Mutating a minibinder against a Tdi1 C-terminal domain

A methionine sits on a short strand in this site, next to a leucine, with helices and loops supplying further hydrophobic and charged side chains. The target is a Pseudoxanthomonas protein containing the C-terminal domain of the T6SS immunity protein Tdi1, and the binder is a helical chain of 63 residues. All structures here, and all verdicts on whether binding rises, falls or holds, come from computation rather than measurement.

Target sequence: MAITLDELSVALGEAGRDTLLADWHWLTGEGVQPLMLTLAGDAFVQLVGDDGIYLLDCAQGLLQKVADDVPEFLAQLGNADFVADAFRFDLVAPRIREGGLPAAGQVLALRVPLPLGGLLETDNLEPAELAAHFALTGQLHAQVAALAPGQAVSDISFATE

Starting binder: SDEEWDEILEEIRMLARLFNFDEDEFEEVREAMRAYYERHGKDPGVIEALGEAIQKVLRRRRQ

The predicted pose of the binder on its target:
Amino acid sequence: MAITLDELSVALGEAGRDTLLADWHWLTGEGVQPLMLTLAGDAFVQLVGDDGIYLLDCAQGLLQKVADDVPEFLAQLGNADFVADAFRFDLVAPRIREGGLPAAGQVLALRVPLPLGGLLETDNLEPAELAAHFALTGQLHAQVAALAPGQAVSDISFATE
Amino acid sequence: SDEEWDEILEEIRMLARLFNFDEDEFEEVREAMRAYYERHGKDPGVIEALGEAIQKVLRRRRQ
């Protein structure tokens, strides 16, 4: 069964482009523009004043440059190895084959996030709403990034909503 | 040919979905690519031209 780039992506829909990544501004800066959202719960973005394309890795709380500009990014989308890696094909494809795509506006999020002891594996995936997913992962990783050595992850909290 | 243009147009439509373009953004890229196609046909530079057209639209988002 072939899985397409459309199936590995999630449409932004009517979600506020300017507000979707608000809980990630500590890493991306304000003015970040989401370009493409992946089914695995990551985002390709552009930053203020920068033509580069970056992958916001919500599982690990990292921001990684993947192209110097849009023409290069389009070329990368034609590279099967890039797409498999960046869209986490090996993670999400078994879930799609077994349970189908989640509803529109949903991603496949880690049920137990990595900083809280979860594993990056298919059995740890569950459908989550876009806005809730980016908010919760952003809040989590902001707190993880602020931990001093030796602080316990039990001190992490989330805003309701 | 009409077939060549239809192939380019389908690529624009796919990217418009993926990048969540509004109608004005889509039309701007379509018009730029139509002008490119009328000058050059579907030549090896078409992907670069498409990328440049999209980049111009996306730069406006960041202003």
């Amino acid at each position: 069964m072939a899985i397409t780039l459309d199936e590995l992506s999630v449409a932004l829909g009517e979600a506020g482009r300017d507000t979707l990544l608000a809980d990630w501004h500590w890493l991306t800066g304000e003015g970040v523009q989401p370009l493409m959202l992946t089914l695995a719960g990551d985002a390709f973005v552009q930053l203020v004043g920068d033509d580069g394309i970056y992958l916001l890795d919500c599982a690990q709380g990292l921001l990684q440059k993947v192209a110097d500009d849009v023409p290069e990014f389009l070329a990368q989308l034609g590279n099967a190895d890039f797409v498999a890696d960046a869209f986490r094909f090996d993670l999400v494809a078994p879930r799609i084959r077994e349970g189908g795509l989640p509803a529109a506006g949903q991603v496949l999020a880690l049920r137990v996030p990595l900083p809280l002891g979860g594993l990056l594996e298919t059995d740890n995936l569950e459908p989550a709403e876009l806005a809730a997913h980016f908010a919760l992962t952003g809040q989590l990783h902001a707190q993880v990034a602020a931990l001093a050595p030796g602080q316990a992850v039990s001190d992490i909290s989330f805003a309701t909503e | 040919s009409d077939e060549e243009w239809d192939e380019i147009l389908e690529e624009i439509r796919m990217l418009a979905r993926l990048f969540n373009f509004d109608e004005d953004e889509f039309e701007e890229v379509r018009e730029a690519m139509r002008a490119y196609y009328e000058r050059h046909g579907k030549d090896p530079g078409v992907i670069e031209a498409l990328g440049e057209a999209i980049q111009k639209v996306l730069r406006r988002r960041r202003q």

The binder meets the target mainly through helix 1, the loop after it, and helix 3. Each trial is built on the current lead, initially the starting binder, and compared with it. Both chains have an R17, so each is named with its owner.

Trial 1 makes L15->N in helix 1 and E52->W in helix 3. Binder L15 rests against target L74, and E52 against target P71. Per the run, the pair appears to compromise predicted binding, and it is dropped. Both new side chains only graze their partners, although binder N20 gains hydrogen bonds to the target backbone at L12 and L35. A polar amide is probably a poor match for a leucine, and the tryptophan makes little use of its large ring, but their shares of the loss cannot be separated.

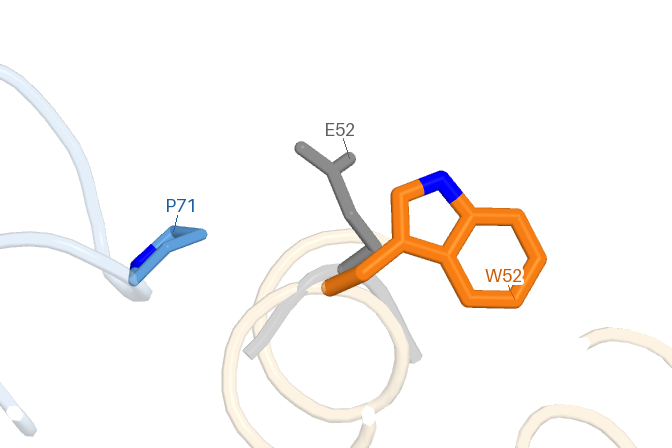
E52->W beside target P71, with the old side chain in gray, the new one in orange and the target in blue. In every panel, a dashed line is a polar contact in that particular model; the description keeps to bonds found in a majority of the models.

Trial 2 makes N20->T in the loop and G51->L in helix 3. Binder N20 lies against target L12, while G51 just brushes target V70, P71 and L74. The predicted effect on binding is strongly unfavorable, and neither mutation is kept. The variant cannot be placed on the target with confidence, so there are no new contacts to read. Leucine may crowd the close approach that glycine allows, or the branched threonine may distort the loop.

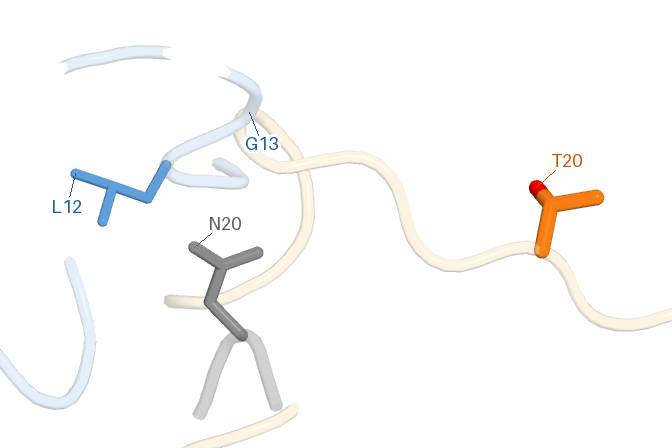
N20->T near target L12 and G13, with the variant laid onto the earlier design's pose.

Trial 3 makes R17->K in helix 1 and I54->P in helix 3. Binder R17 forms a salt bridge with target D6, and I54 leans on target V70. The modelled variant probably binds far worse, so the current lead stands. Lysine preserves the salt bridge, but proline hardly reaches V70, and binder Q55 slips off target D51. Proline is the likelier culprit, since it lacks the backbone NH that a helix needs, though it is not tested alone.

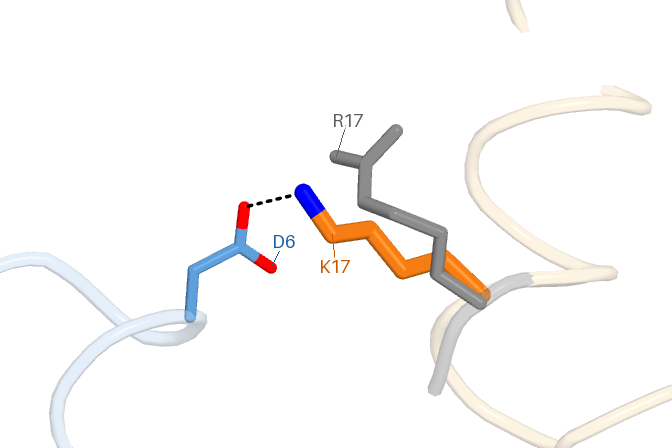
R17->K in the binder, next to target D6.

Trial 4 makes L15->A and L18->M, both in helix 1. Binder L15 touches target L74, and L18 sits against target L5 and M36. All told, the variant is predicted to bind more weakly, and it is set aside. Methionine keeps both of the leucine's partners, whereas alanine has no stable contact with the target. This suggests, as in trial 1, that position 15 needs a hydrophobic side chain long enough to reach L74.

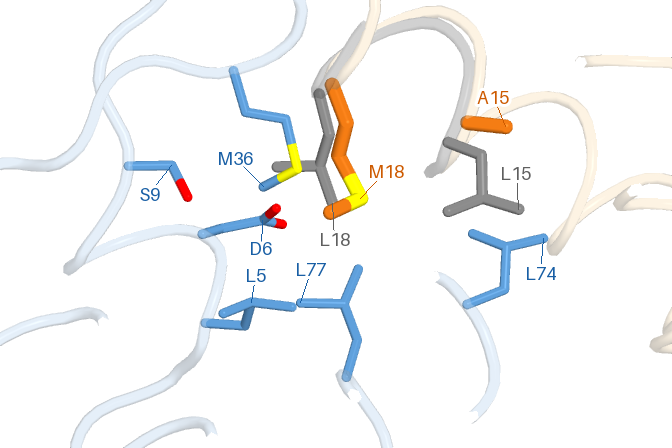
L18->M and L15->A, with target residues including L5, M36 and L74.

Trial 5 makes G51->F alone, where the binder's glycine skims target V70, P71 and L74. The computed consequence is weakened binding, and glycine stays. The ring does settle on P71 and L74, but its neighbors pay: binder I54 loses V70, and Q55 loses both target D51 and its hydrogen bond to the V70 backbone. The added bulk seems to shift helix 3 out of its seat, costing more than the new hydrophobic contact returns.

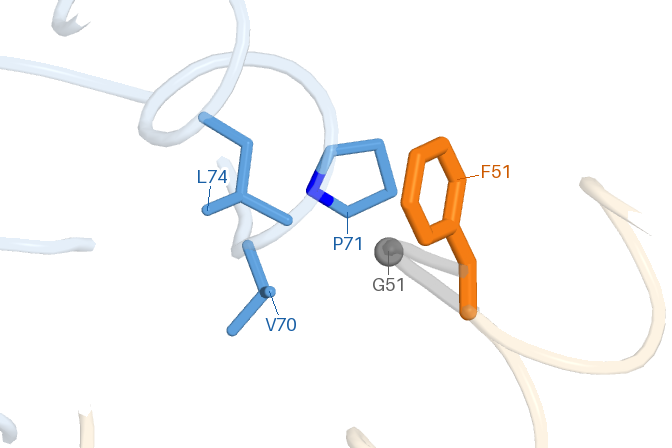
G51->F against target V70, P71 and L74.

Trial 6 makes R61->E near the end of helix 3. Binder R61 lies against target R17, putting two positive charges close together. Think of this mutation as a downgrade to predicted binding; it is not kept. Glutamate does turn the like-charge pairing into a salt bridge with target R17, so the contacts do not explain the loss. One possibility is that an exposed salt bridge is worth less than the packing of arginine's long side chain.

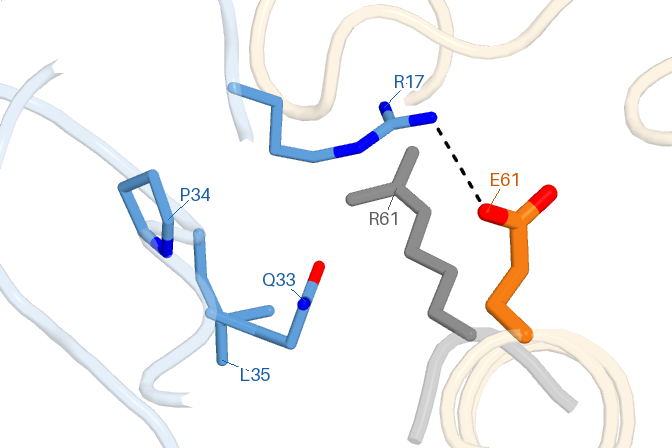
R61->E with target R17, Q33, P34 and L35.

Trial 7 makes L18->K in helix 1, replacing the leucine that lies on target L5 and M36. Per the run, the mutation appears to boost predicted binding, and the variant becomes the current lead. Lysine gives up L5 but still runs along M36, and it forms a salt bridge with target D6 and hydrogen bonds to S9 and to the backbone of D6 and S9. Binder M14 now touches D6, while F19 loses target F73 and L74. Lysine probably suits this spot because its carbon stem can cover the methionine while its amine reaches a cluster of oxygens.

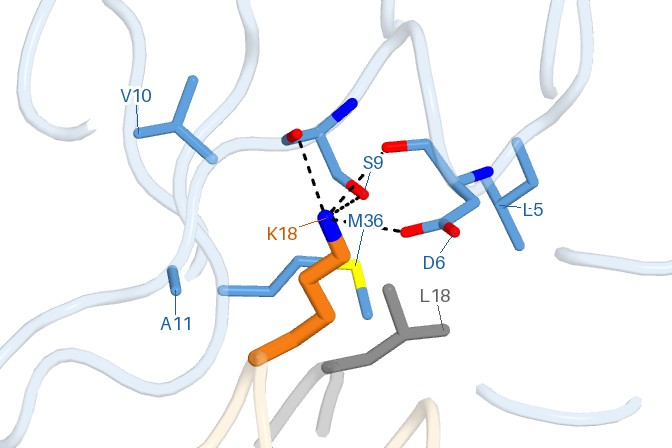
L18->K among target residues including D6, S9 and M36.

Trial 8 makes F19->I in helix 1 and R62->H at the end of helix 3. Binder F19 covers target L35 and M36, while R62 touches target Q33, hydrogen-bonds to Q46 and forms a salt bridge with D51. For predicted binding the pair is unfavorable, and it is discarded. Isoleucine reaches L35 but not M36, which binder K18 also loses. Histidine rests on Q33 and Q46 without the hydrogen bond or the salt bridge. Both replacements are shorter and histidine is mostly uncharged, so either could account for the decline.

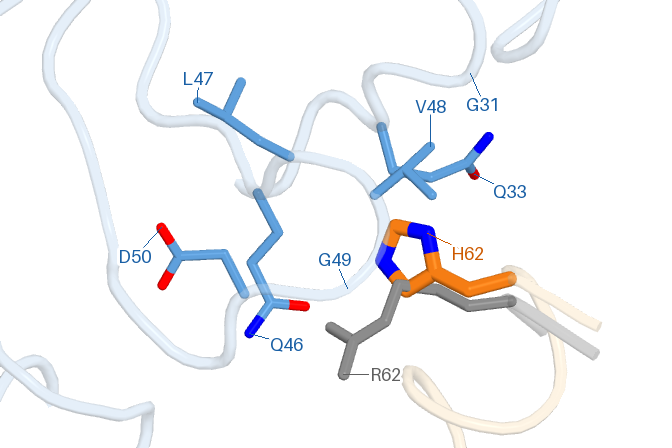
R62->H near target residues including Q33 and Q46.

Trial 9 makes M14->F in helix 1, where the binder's methionine touches target D6. The modelled variant probably binds better, and it takes over as the current lead, with K18 retained. Phenylalanine keeps D6 and extends to target L5, and binder K18 gains a backbone-to-backbone hydrogen bond with target L12. The broad ring likely helps by covering the leucine that position 18 stopped touching when it became lysine.

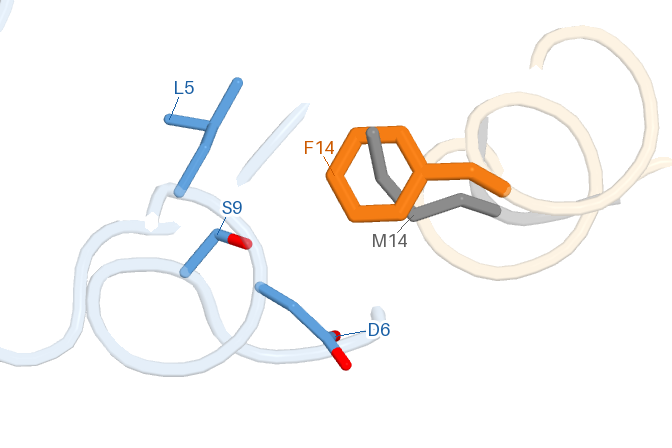
M14->F beside target L5, D6 and S9.

Trial 10 makes L15->G in helix 1 and N20->D in the loop. Binder L15 contacts target L74. In the current lead, N20 lies against target L12, G13 and R17 and hydrogen-bonds to the G13 backbone. All told, the variant is expected to bind far more weakly, and it is dropped. Aspartate gains a salt bridge with target R17, but glycine makes no lasting contact, and binder K18 loses its hydrogen bonds to the backbone of target D6, S9 and L12. Glycine may both strip away the L74 contact and loosen helix 1, although the aspartate could share the blame.

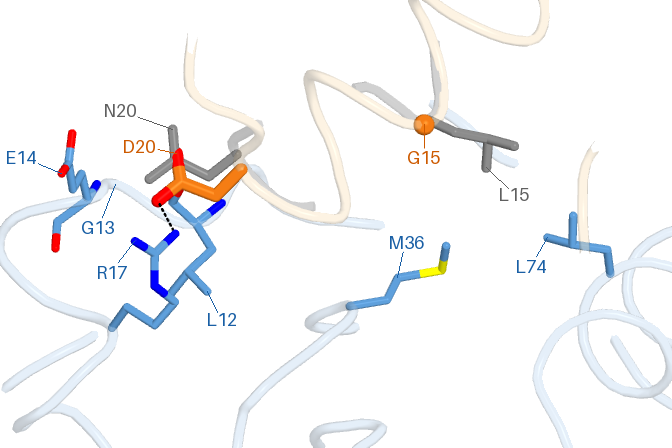
N20->D and L15->G, with target residues including L12, G13, R17 and L74.

Trial 11 makes N20->G in the loop and L58->M in helix 3. Binder N20 again starts out against target L12, G13 and R17, and L58 rests on target L35. The predicted consequence is strengthened binding, and both mutations join F14 and K18 in the current lead. G20 gives up the asparagine's contacts and hydrogen-bonds to target R17 through its own backbone. Methionine keeps L35 and adds target Q46, against which binder R62 now also nestles. Glycine may let the loop turn more easily, and the flexible methionine may fit the strand surface better, but neither can be credited alone.

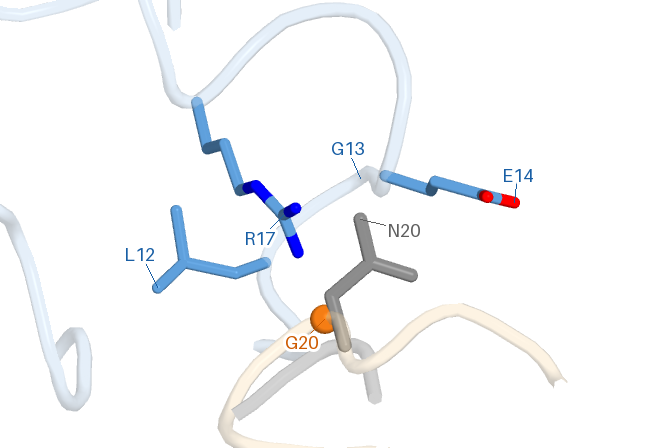
N20->G near target L12, G13, E14 and R17.

Trial 12 makes Q55->E in helix 3. Binder Q55 touches target D51 and V70 and hydrogen-bonds to the V70 backbone. Think of this as a roughly neutral mutation for predicted binding; the current lead keeps its glutamine. Glutamate preserves both interactions with V70 and adds a hydrogen bond to target Q46, but it brings a negative charge close to D51. The gain and the repulsion plausibly cancel.

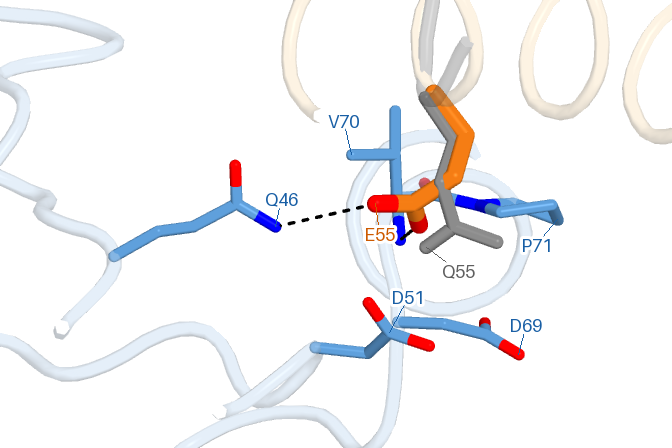
Q55->E with target residues including Q46, D51 and V70.

Trial 13 makes L50->F and G51->A, neighbors in helix 3. Binder L50 lies on target L74, and G51 lightly touches target V70, P71 and L74. Per the run, the pair appears to compromise predicted binding severely, and it is not carried forward. Alanine meets P71, but phenylalanine finds no steady partner, and binder L15 and I47 lose L74 too. Extra bulk at either position may break up the hydrophobic cluster around that leucine. The result fits the earlier losses at position 51, without showing that alanine alone is harmful.

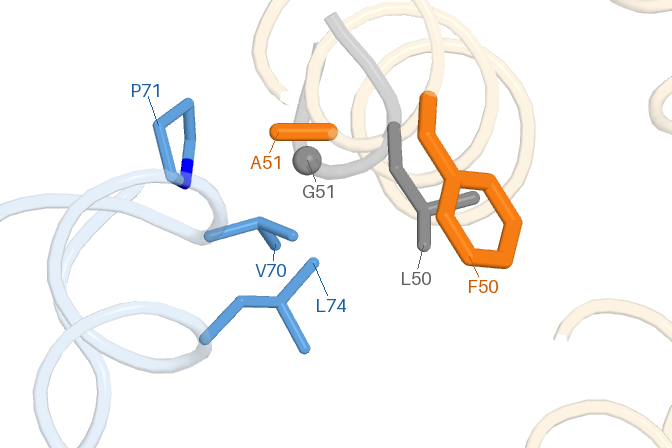
G51->A and L50->F facing target V70, P71 and L74.

Trial 14 makes E48->G in helix 3, where the glutamate only grazes target P71 in the current lead. The computed effect on binding is about nil, and E48 stays. Glycine has the same marginal contact with P71. This position seems to sit at the rim of the interface, where the side chain contributes little.

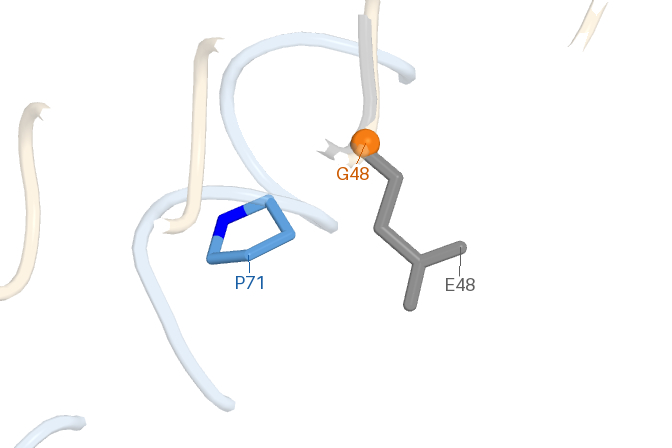
E48->G next to target P71.

Trial 15 makes F14->I in helix 1 and G20->F in the loop. Binder F14 covers target L5 and D6, and the G20 backbone hydrogen-bonds to target R17. The modelled variant probably binds much worse, and the current lead is unchanged. F20 keeps that hydrogen bond and spreads over target A11, L12, P34, M36 and L37. However, I14 has no stable contact, binder R17 loses its salt bridge with target D6, and K18 loses its backbone bond to target L12. Isoleucine may be too short for L5, or the new ring may pry helix 1 away despite its own extensive packing.

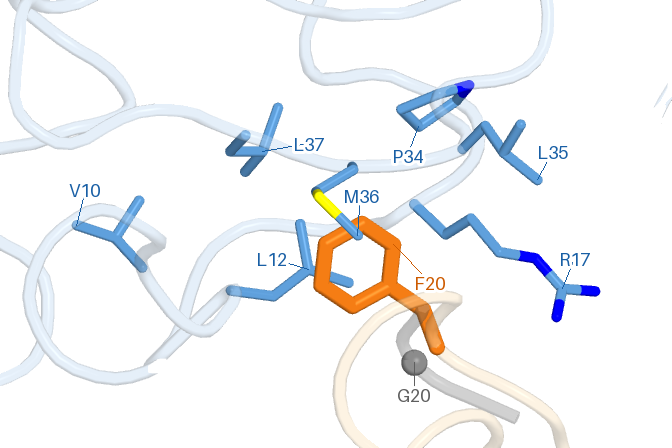
G20->F among target residues including L12, R17, P34, M36 and L37.

Trial 16 makes F19->Y in helix 1, where the binder's ring lies on target L35 and M36. All told, the variant is predicted to bind far more weakly, and phenylalanine stays. Tyrosine touches the same residues, so the contacts do not explain the drop. Its hydroxyl may be forced into a hydrophobic space with no hydrogen-bonding partner.

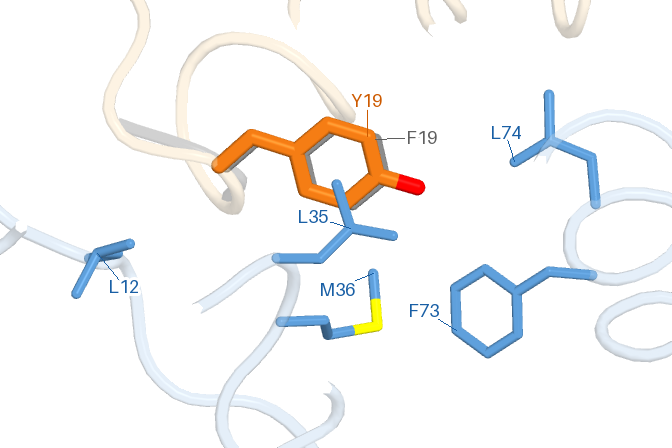
F19->Y with target L12, L35, M36, F73 and L74.

The best design overall is the lead from trial 11, carrying M14->F, L18->K, N20->G and L58->M. It is predicted to bind far better than the starting binder, and its interface is modelled with confidence.

Final binder: SDEEWDEILEEIRFLARKFGFDEDEFEEVREAMRAYYERHGKDPGVIEALGEAIQKVMRRRRQ

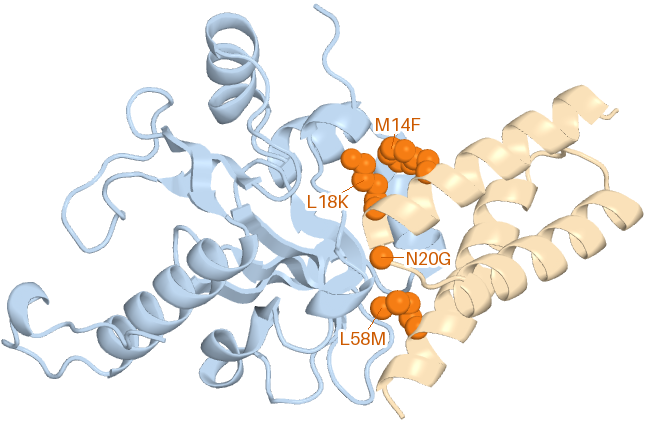
The whole final complex, with the target in pale blue, the binder in pale orange and the side chains that differ from the start as orange spheres.

For this target, the predictions favor a closely fitted hydrophobic center with polar contacts around it. On binder helix 1, that means phenylalanine at 19 over target L35 and M36, leucine at 15 against L74, an aromatic ring at 14 over L5, and lysine at 18 reaching D6 and S9, with the arginine at 17 also pairing with D6. Glycine at 20 and methionine at 58 are favored as a pair. On helix 3, the favored design keeps aliphatic side chains at 47, 50 and 54 against target L74 and V70, glycine at 51, and arginines at 59 and 62 beside target D51. Position 55 accepts glutamine or glutamate, and 48 tolerates losing its side chain.

Single mutations argue against tyrosine at 19, phenylalanine at 51 and glutamate at 61. Paired mutations suggest, less firmly, avoiding small or polar residues at 15, shorter side chains at 14, 19 and 62, extra bulk at 20 and 50, and proline within helix 3. Throughout, the predictions favor a new contact mainly when the surrounding interface stays seated.